# Reading an antibody interface on YhbY

The starting design is an antibody Fv whose heavy chain (HC) and light chain (LC) sit across helices, strands and loops of YhbY, a bacterial RNA-binding protein involved in ribosome assembly.

Target sequence: MKSDQKKLLRAQAHALKPVVITGQAGLSEAVLNEINLALEHHELIKVRLNAADREARKEMSDRICTELKAELVQTLGHIAVIYRLNPEKH

Starting design: VH: EVQLVQSGAEVKKPGSSVKVSCKASGGIFSDLIFSWVRQAPGQGLEWMGVIYVYDGKPNYAQKFQGRVTITADESTSTAYMELSSLRSEDTAVYYCARKEEDDPGPPYWGQGTLVTVSS VL: NFMLTQPHSVSESPGKTVTISCTRSSGSIGDLTIQWYQQRPGSAPTTVIYEAKYRASGVPDRFSGSIDSSSNSASLTISGLKTEDEADYYCQSDDHVDEIEVFGGGTKLTVL

Modelled complex:
């Protein structure tokens, strides 16, 4: 992702509320499907990642991006901002 | 290396305004998040507001809404806090603190700026 | 909105261990990033713990932080207490969603 695109997406995400919140169980199949649907509808979303520590949260965000073919725009504490273009919306 | 240098102490009259600067070095300025915190004599730390540099949008504590303006200037790598309609109870040390997005280390604090409001 | 409540003061002897609590009044403490700041008289605050448990550079490993979900609190623990640890300690939080930061009221640590 280019630096200018990342900056624009961060600005667009600023006022968003999280659409998916992971629980203690982490990234279940149901949670991943919920994230996938949110990306299809909104392209740019916030996810609250509840994990034991920073390294576990990074693994969760990496897994989301790998499995869903999405891009990580930014992380702020327990929040990950994730983007996936849906060509059908353009 | 990370450094935050604030502007010098100021003495102000009630009803006037003060603008405190916080110059940052180290890191990428657009990735920074600045918080402004004040401390009245003998009191605790009181949060005033925050700004995310990448979109320049601040958020303020309710107590200061309408009196505080927080800005960031990328060309000078400087964050600002302006407080208007000053009262004697605004006498305090004003601090800036910075964090980074993505891979935040510990927040870093400026040295503080004493603002004295007296008639 | 919520409050972070700290004890007003704690005291303990050199070499002993002290724990300073920071209790969230509503909502889960686990949703927050928690920092701990040390402030000596006449000085700016400095960070000792960030993200609940990570020590800032140069902070001795006798400083540690933890979260307790059952009491909905964060804790700062200082073992092997030294006279130079005498300071005010503040917990602080943000969740990066509401873009609001909350400070605890501060705790004066006295080392006798």
């Amino acid at each position: 992702m280019k630096s200018d695109q990342k900056k624009l997406l961060r600005a667009q995400a600023h006022a968003l509320k999280p659409v998916v919140i992971t629980g203690q169980a982490g990234l279940s199949e149901a949670v991943l499907n919920e994230i996938n649907l949110a990306l299809e509808h909104h392209e740019l979303i916030k996810v609250r990642l509840n994990a034991a520590d920073r390294e576990a949260r990074k693994e969760m965000s990496d897994r989301i991006c790998t499995e869903l073919k999405a891009e990580l725009v930014q992380t702020l504490g327990h929040i990950a901002v994730i983007y996936r273009l849906n060509p059908e919306k353009h | 290396e990370v450094q935050l240098v604030q502007s010098g102490a100021e003495v102000k009259k009630p009803g006037s305004s003060v603008k405190v600067s916080c110059k940052a070095s180290g890191g990428i300025f657009s990735d920074l998040i600045f918080s402004w915190v004040r401390q009245a004599p003998g009191q605790g730390l009181e949060w005033m507001g925050v700004i995310y540099v990448y979109d320049g949008k601040p958020n303020y504590a309710q107590k200061f809404q309408g009196r505080v303006t927080i800005t960031a200037d990328e060309s000078t790598s400087t964050a600002y806090m302006e407080l208007s309609s000053l009262r004697s109870e605004d006498t305090a040390v004003y601090y800036c603190a910075r964090k980074e997005e993505d891979d935040p280390g510990p927040p870093y604090w400026g040295q503080g700026t004493l603002v004295t409001v007296s008639s | 909105n919520f409050m972070l409540t700290q004890p007003h003061s704690v005291s303990e002897s050199p070499g002993k261990t002290v724990t300073i609590s920071c209790t969230r009044s509503s909502g889960s403490i686990g949703d927050l990033t928690i920092q701990w700041y040390q402030q000596r008289p006449g000085s700016a605050p400095t960070t000792v713990i960030y993200e609940a448990k990570y020590r800032a550079s140069g902070v001795p490993d006798r400083f540690s932080g933890s979260i307790d979900s059952s009491s909905n609190s964060a804790s700062l623990t200082i073992s092997g207490l030294k006279t130079e640890d005498e300071a005010d300690y503040y917990c602080q939080s943000d969740d990066h969603v509401d873009e609001i930061e909350v400070f605890g009221g501060g705790t004066k640590l006295t080392v006798l």

The HC loops meet the target's helical residues K6, R10, A11 and H14, the strand from Q74 to L76, and R54. The LC loops reach target K17, P18, R48, the region around D53 and R54, and L76 to I79. Both chains touch target H14.

Numbering runs sequentially along each chain, and each mutant is compared with its parent, the best design so far. All structures and outcomes here are computed, with no experiment behind them.

## 1. LC position 97

Problem: LC V97, in CDR-L3, rests against target P18 and I79. What follows from V to I at position 97?

Solution: Predicted affinity is about the same, and the parent stays. Isoleucine touches the same residues, so its extra carbon seems to add little. Elsewhere, LC E51 loses its salt bridge to target R54.

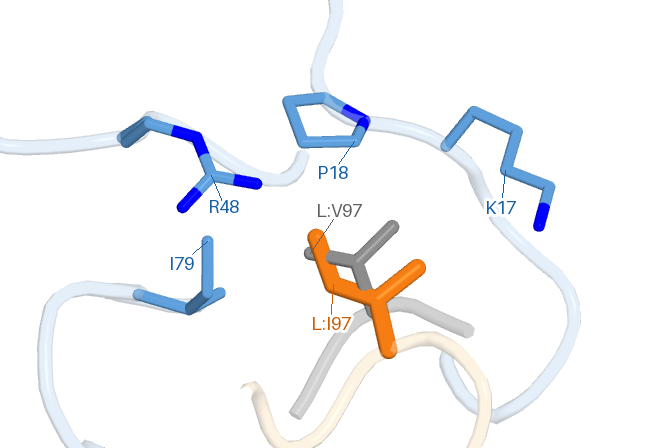
V to I at LC position 97, with the old side chain gray, the new one orange, and target K17, P18, R48 and I79 blue. Only one of the repeated predictions is pictured each time, with dashes for its possible hydrogen bonds; the text follows the consensus of the predictions, so the two can differ.

## 2. HC position 55

Problem: HC D55, in CDR-H2, lies against target A11 and H14 and hydrogen-bonds to the histidine. How does D to K at position 55 fare?

Solution: The calculation strongly disfavors it, and the parent is kept. No reliable pose emerges, but a long, positive side chain may fit poorly against this basic helix.

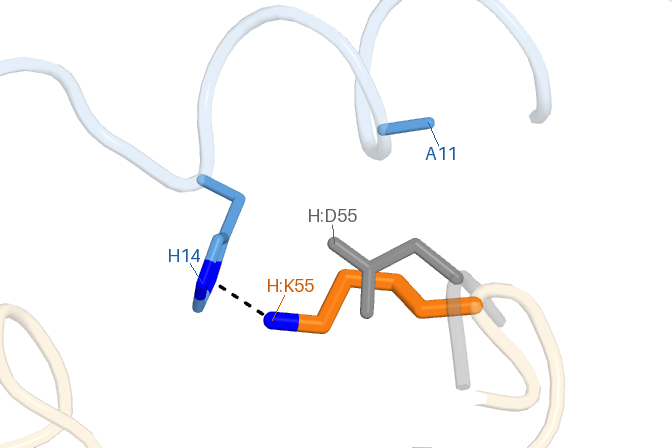
D to K at HC position 55, beside target A11 and H14.

## 3. LC position 53

Problem: LC K53, in CDR-L2, leans on target D53 and forms a salt bridge with it. What does K to H at position 53 do?

Solution: It is expected to reduce affinity and is dropped. The mutant's placement is uncertain. The shorter, mostly neutral histidine may give up the charge pair without offering anything in return.

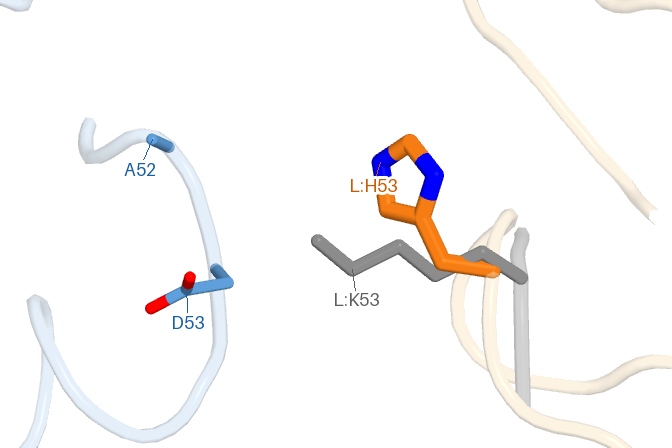
K to H at LC position 53, near target A52 and D53.

## 4. LC position 95

Problem: LC D95, in CDR-L3, only grazes target R48 and I79. What happens with D to Y at position 95?

Solution: The mutant is inferior by the score and is set aside. Its contacts cannot be assigned, though the ring might crowd the loop, or the lost charge might have complemented target R48.

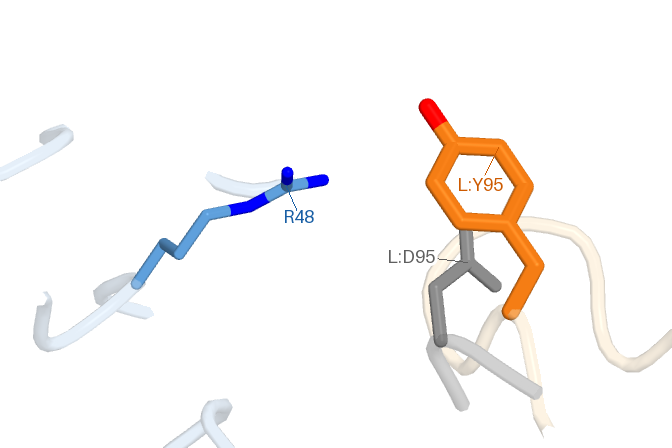
D to Y at LC position 95, near target R48.

## 5. HC position 31 and LC position 51

Problem: HC D31, in CDR-H1, forms a salt bridge with target R10, as LC E51, in CDR-L2, does with target R54 and R57. What comes of D to W at HC position 31 together with E to Q at LC position 51?

Solution: Predicted affinity is far lower, so neither is kept. The model finds no dependable arrangement. Removing acidic partners of target arginines is a plausible cause, but the two effects cannot be separated.

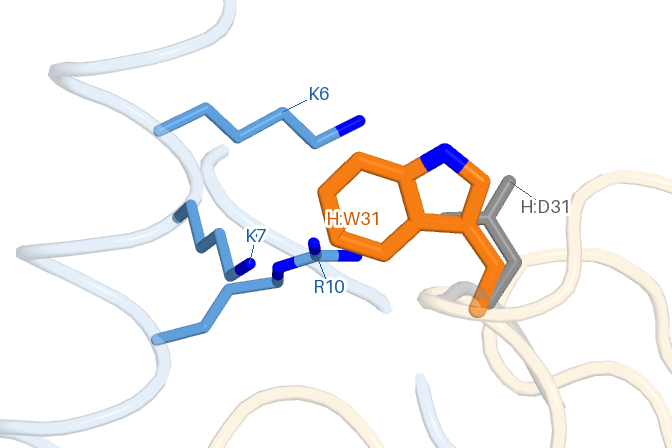
D to W at HC position 31, overlaid on the parent's pose, with target K6, K7 and R10.

## 6. LC position 54

Problem: LC Y54, in CDR-L2, lies along target R54 and hydrogen-bonds to its backbone. How does Y to W at position 54 compare?

Solution: The calculation disfavors it, and the parent stands. The geometry is unresolved; tryptophan lacks the hydroxyl, and its broader, rigid ring may fit less easily.

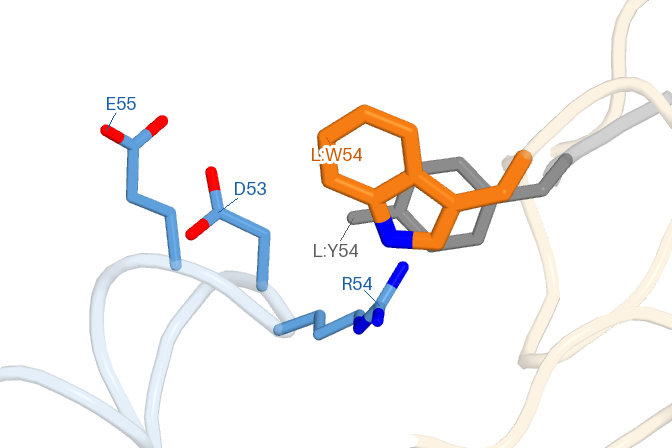
Y to W at LC position 54, beside target D53, R54 and E55.

## 7. LC position 32

Problem: LC L32, in CDR-L1, just brushes target H78. What is the effect of L to F at position 32?

Solution: The score hardly moves, and leucine stays. Phenylalanine only skims target R48 and H78. New hydrogen bonds join the LC D31 backbone to target H78 and LC Y54 to target E55, while LC E51 loses its salt bridge to target R54. These shifts may cancel.

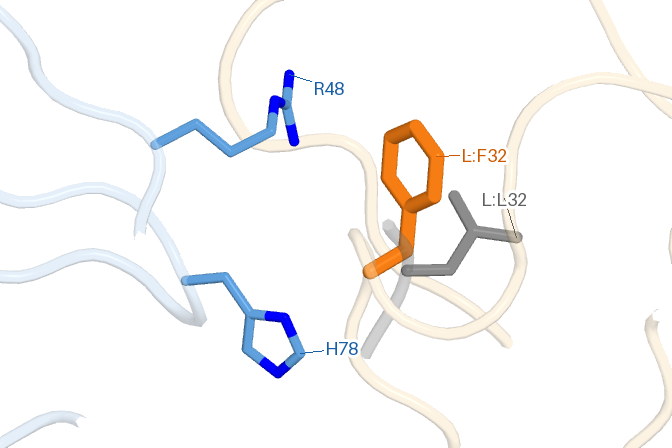
L to F at LC position 32, near target R48 and H78.

## 8. HC position 102

Problem: HC D102, in CDR-H3, forms a salt bridge with target K6 and hydrogen-bonds to target T75 through both backbone and side chain. What does D to L at position 102 bring?

Solution: Predicted affinity is lower, and the mutant is discarded. Its pose is uncertain, but leucine's side chain offers neither charge nor hydrogen bonds, which probably explains the loss.

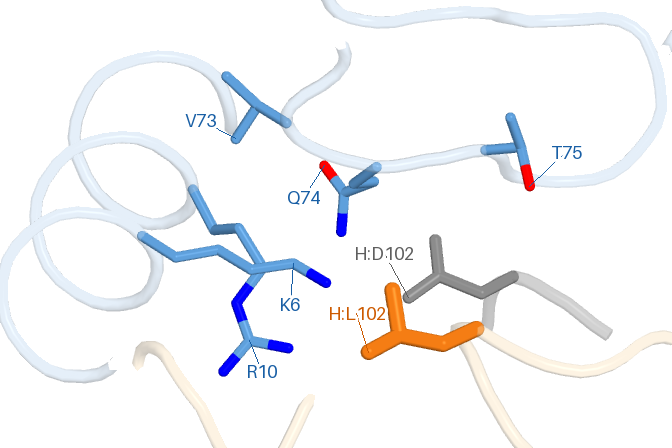
D to L at HC position 102, overlaid on the parent's pose, with target K6, R10, V73, Q74 and T75.

## 9. HC position 102 again

Problem: The parent's HC D102 still engages target K6 and T75. What about D to T at position 102?

Solution: This mutant is far inferior by the score, so aspartate remains. With no trustworthy structure, it is unclear why the penalty exceeds leucine's. Both results suggest that the carboxylate matters.

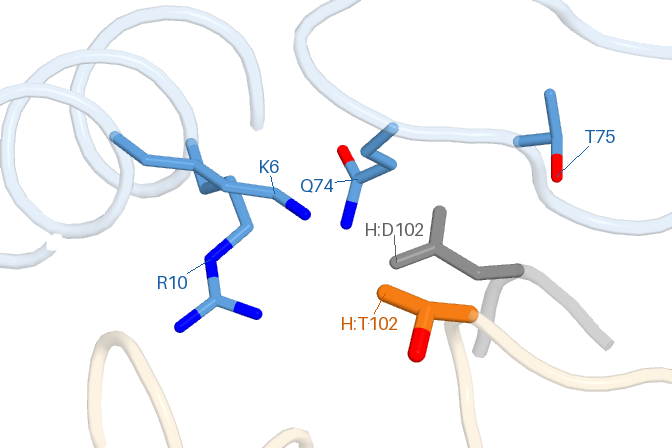
D to T at HC position 102, overlaid on the parent's pose, with target K6, R10, Q74 and T75.

## 10. HC position 57 and LC position 96

Problem: HC K57, in CDR-H2, touches target H14, and LC H96, in CDR-L3, touches target L76. How do K to Q at HC position 57 and H to N at LC position 96 fare together?

Solution: The pair is expected to reduce affinity and is left behind. The complex cannot be modelled with confidence. Either shorter side chain might lose packing.

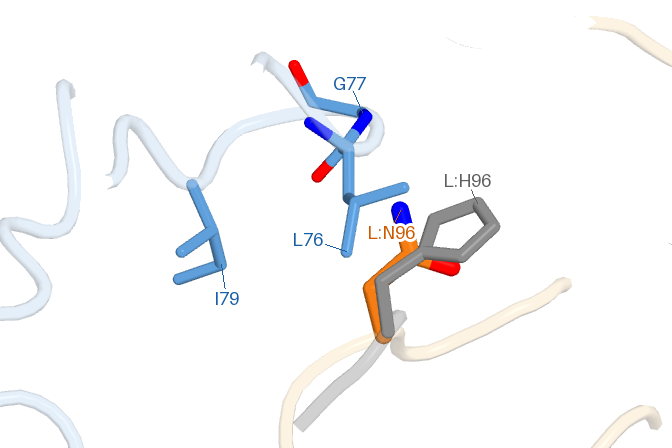
H to N at LC position 96, near target L76, G77 and I79.

## 11. HC position 55 again

Problem: HC D55 contacts target A11 and H14, with a hydrogen bond to the latter. What follows from D to S at position 55?

Solution: Predicted affinity is far higher, and this mutant becomes the parent. Serine touches only target H14, but HC S30 gains a hydrogen bond to target R10, and HC E101 a salt bridge to target K6. Given the lysine result, a small, neutral residue may let the HC loops settle better against the helix.

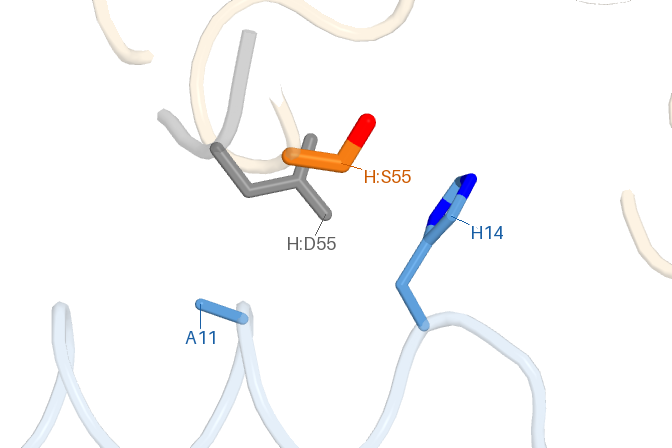
D to S at HC position 55, beside target A11 and H14.

## 12. LC position 98

Problem: LC D98, in CDR-L3, forms a salt bridge with target K17. What does D to T at position 98 do?

Solution: The modelled interface deteriorates, and aspartate is retained. Threonine finds no lasting partner, and packing is lost between LC D31 and target R48 and between LC T33 and target G77. The salt bridge may help position the LC more broadly.

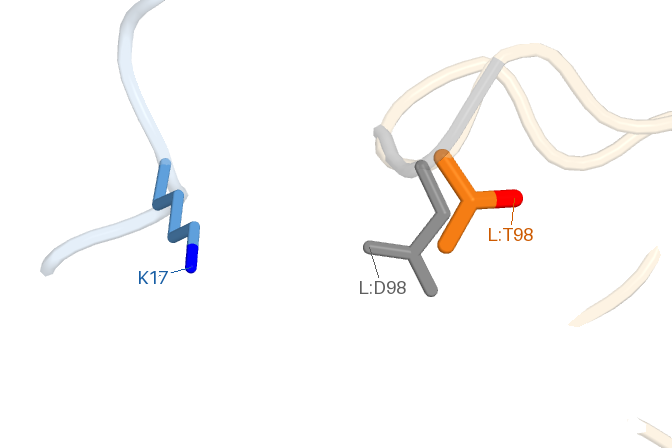
D to T at LC position 98, near target K17.

## 13. HC position 52 and LC position 33

Problem: HC Y52, in CDR-H2, nestles against target H14 and L76, while LC T33, in CDR-L1, meets target G77. What results from Y to Q at HC position 52 plus T to N at LC position 33?

Solution: The pair is heavily disfavored by the calculation and is dropped. No clear binding mode appears. Losing the aromatic ring could be costly, though the LC replacement may also contribute.

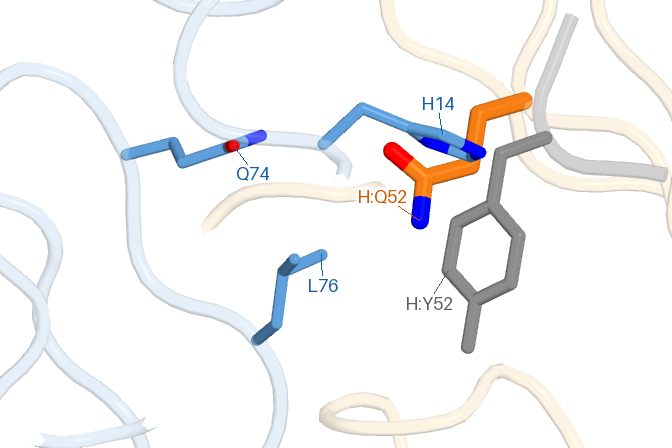
Y to Q at HC position 52, with target H14, Q74 and L76.

## 14. LC position 53 again

Problem: LC K53 holds its salt bridge to target D53. How does K to Y at position 53 compare?

Solution: Predicted affinity is essentially unchanged, and lysine stays. Tyrosine only grazes target A52, and HC E101 loses its packing against target R10. The salt bridge thus seems dispensable in this parent, and the contacts leave histidine's earlier penalty unexplained.

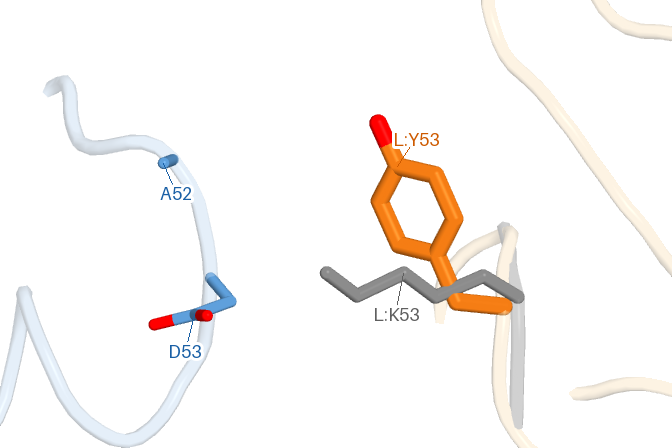
K to Y at LC position 53, near target A52 and D53.

## 15. LC position 99

Problem: LC E99, in CDR-L3, touches and hydrogen-bonds to target H14. What happens with E to F at position 99?

Solution: The modelled interface improves, and the replacement is carried forward. Phenylalanine rests on target H14. HC K57 also gains packing there, as HC Y54 and E101 do on target Q74, although HC E101 loses its salt bridge to target K6. An aromatic face probably suits the histidine ring better than a carboxylate does.

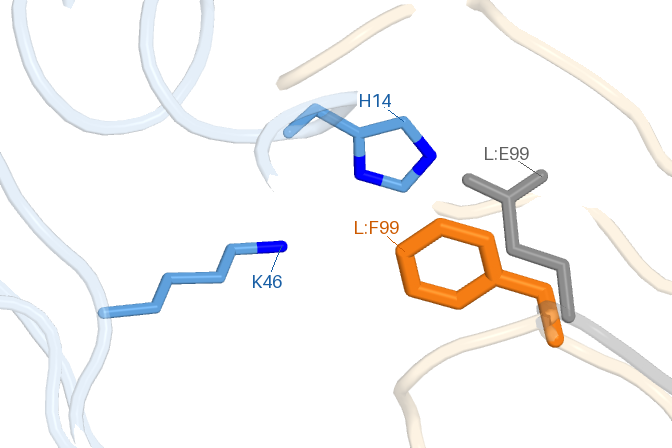
E to F at LC position 99, with target H14 and K46.

## 16. LC positions 32 and 54

Problem: LC L32 scarcely reaches target H78, and LC Y54 lies against target R54. What comes of L to D at position 32 with Y to R at position 54?

Solution: The pair is expected to enhance affinity, and both are kept. LC D32 forms a salt bridge with target R48, while LC R54 packs against target R54 despite their like charges. HC E101 regains its bridge to target K6, and the LC D31 backbone hydrogen-bonds to target H78. HC D102 loses a hydrogen bond to target T75, and LC K53 its bridge to target D53. The new charge pairing may outweigh the repulsion, but neither replacement is tested alone.

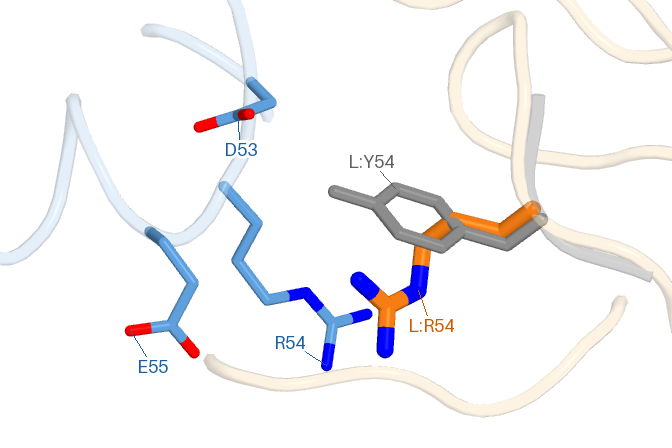
Y to R at LC position 54, beside target D53, R54 and E55.

## What the target asks of a binder

Mutant 16 is the best overall, far superior to the start by the score. It carries D to S at HC position 55 and, in the LC, L to D at position 32, Y to R at position 54 and E to F at position 99.

Final design: VH: EVQLVQSGAEVKKPGSSVKVSCKASGGIFSDLIFSWVRQAPGQGLEWMGVIYVYSGKPNYAQKFQGRVTITADESTSTAYMELSSLRSEDTAVYYCARKEEDDPGPPYWGQGTLVTVSS VL: NFMLTQPHSVSESPGKTVTISCTRSSGSIGDDTIQWYQQRPGSAPTTVIYEAKRRASGVPDRFSGSIDSSSNSASLTISGLKTEDEADYYCQSDDHVDFIEVFGGGTKLTVL

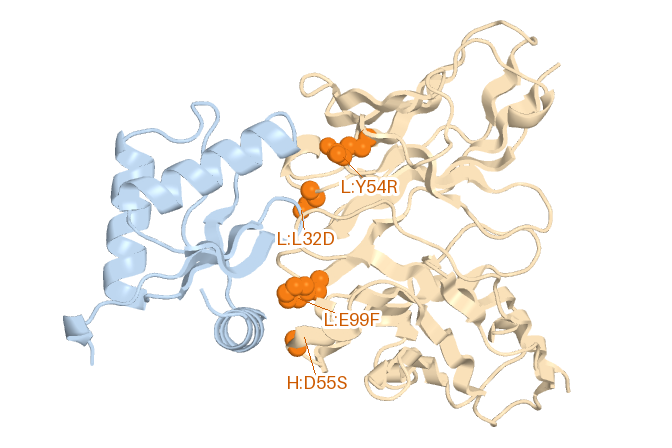
The whole final complex, with the target pale blue, the binder pale orange and the side chains that differ from the start as orange spheres.

The predictions favor acidic side chains facing the target's lysines and arginines. In the confidently modelled final interface, HC D31, E101 and D102 cover target K6 and R10, and HC D103 pairs with target K58. LC D32, E51 and D98 pair with target R48, R54 and K17, respectively. Single replacements support HC D102 and LC D98 most directly.

Around target H14, the calculation prefers a small, neutral serine at HC position 55 and an aromatic ring at LC position 99, alongside HC Y52 and Y54. LC H96 and V97 add packing against target L76, P18 and I79.

The predictions argue against aspartate or lysine at HC position 55, histidine at LC position 53, tryptophan at LC position 54, tyrosine at LC position 95, and removing the acids that meet target K6 and K17.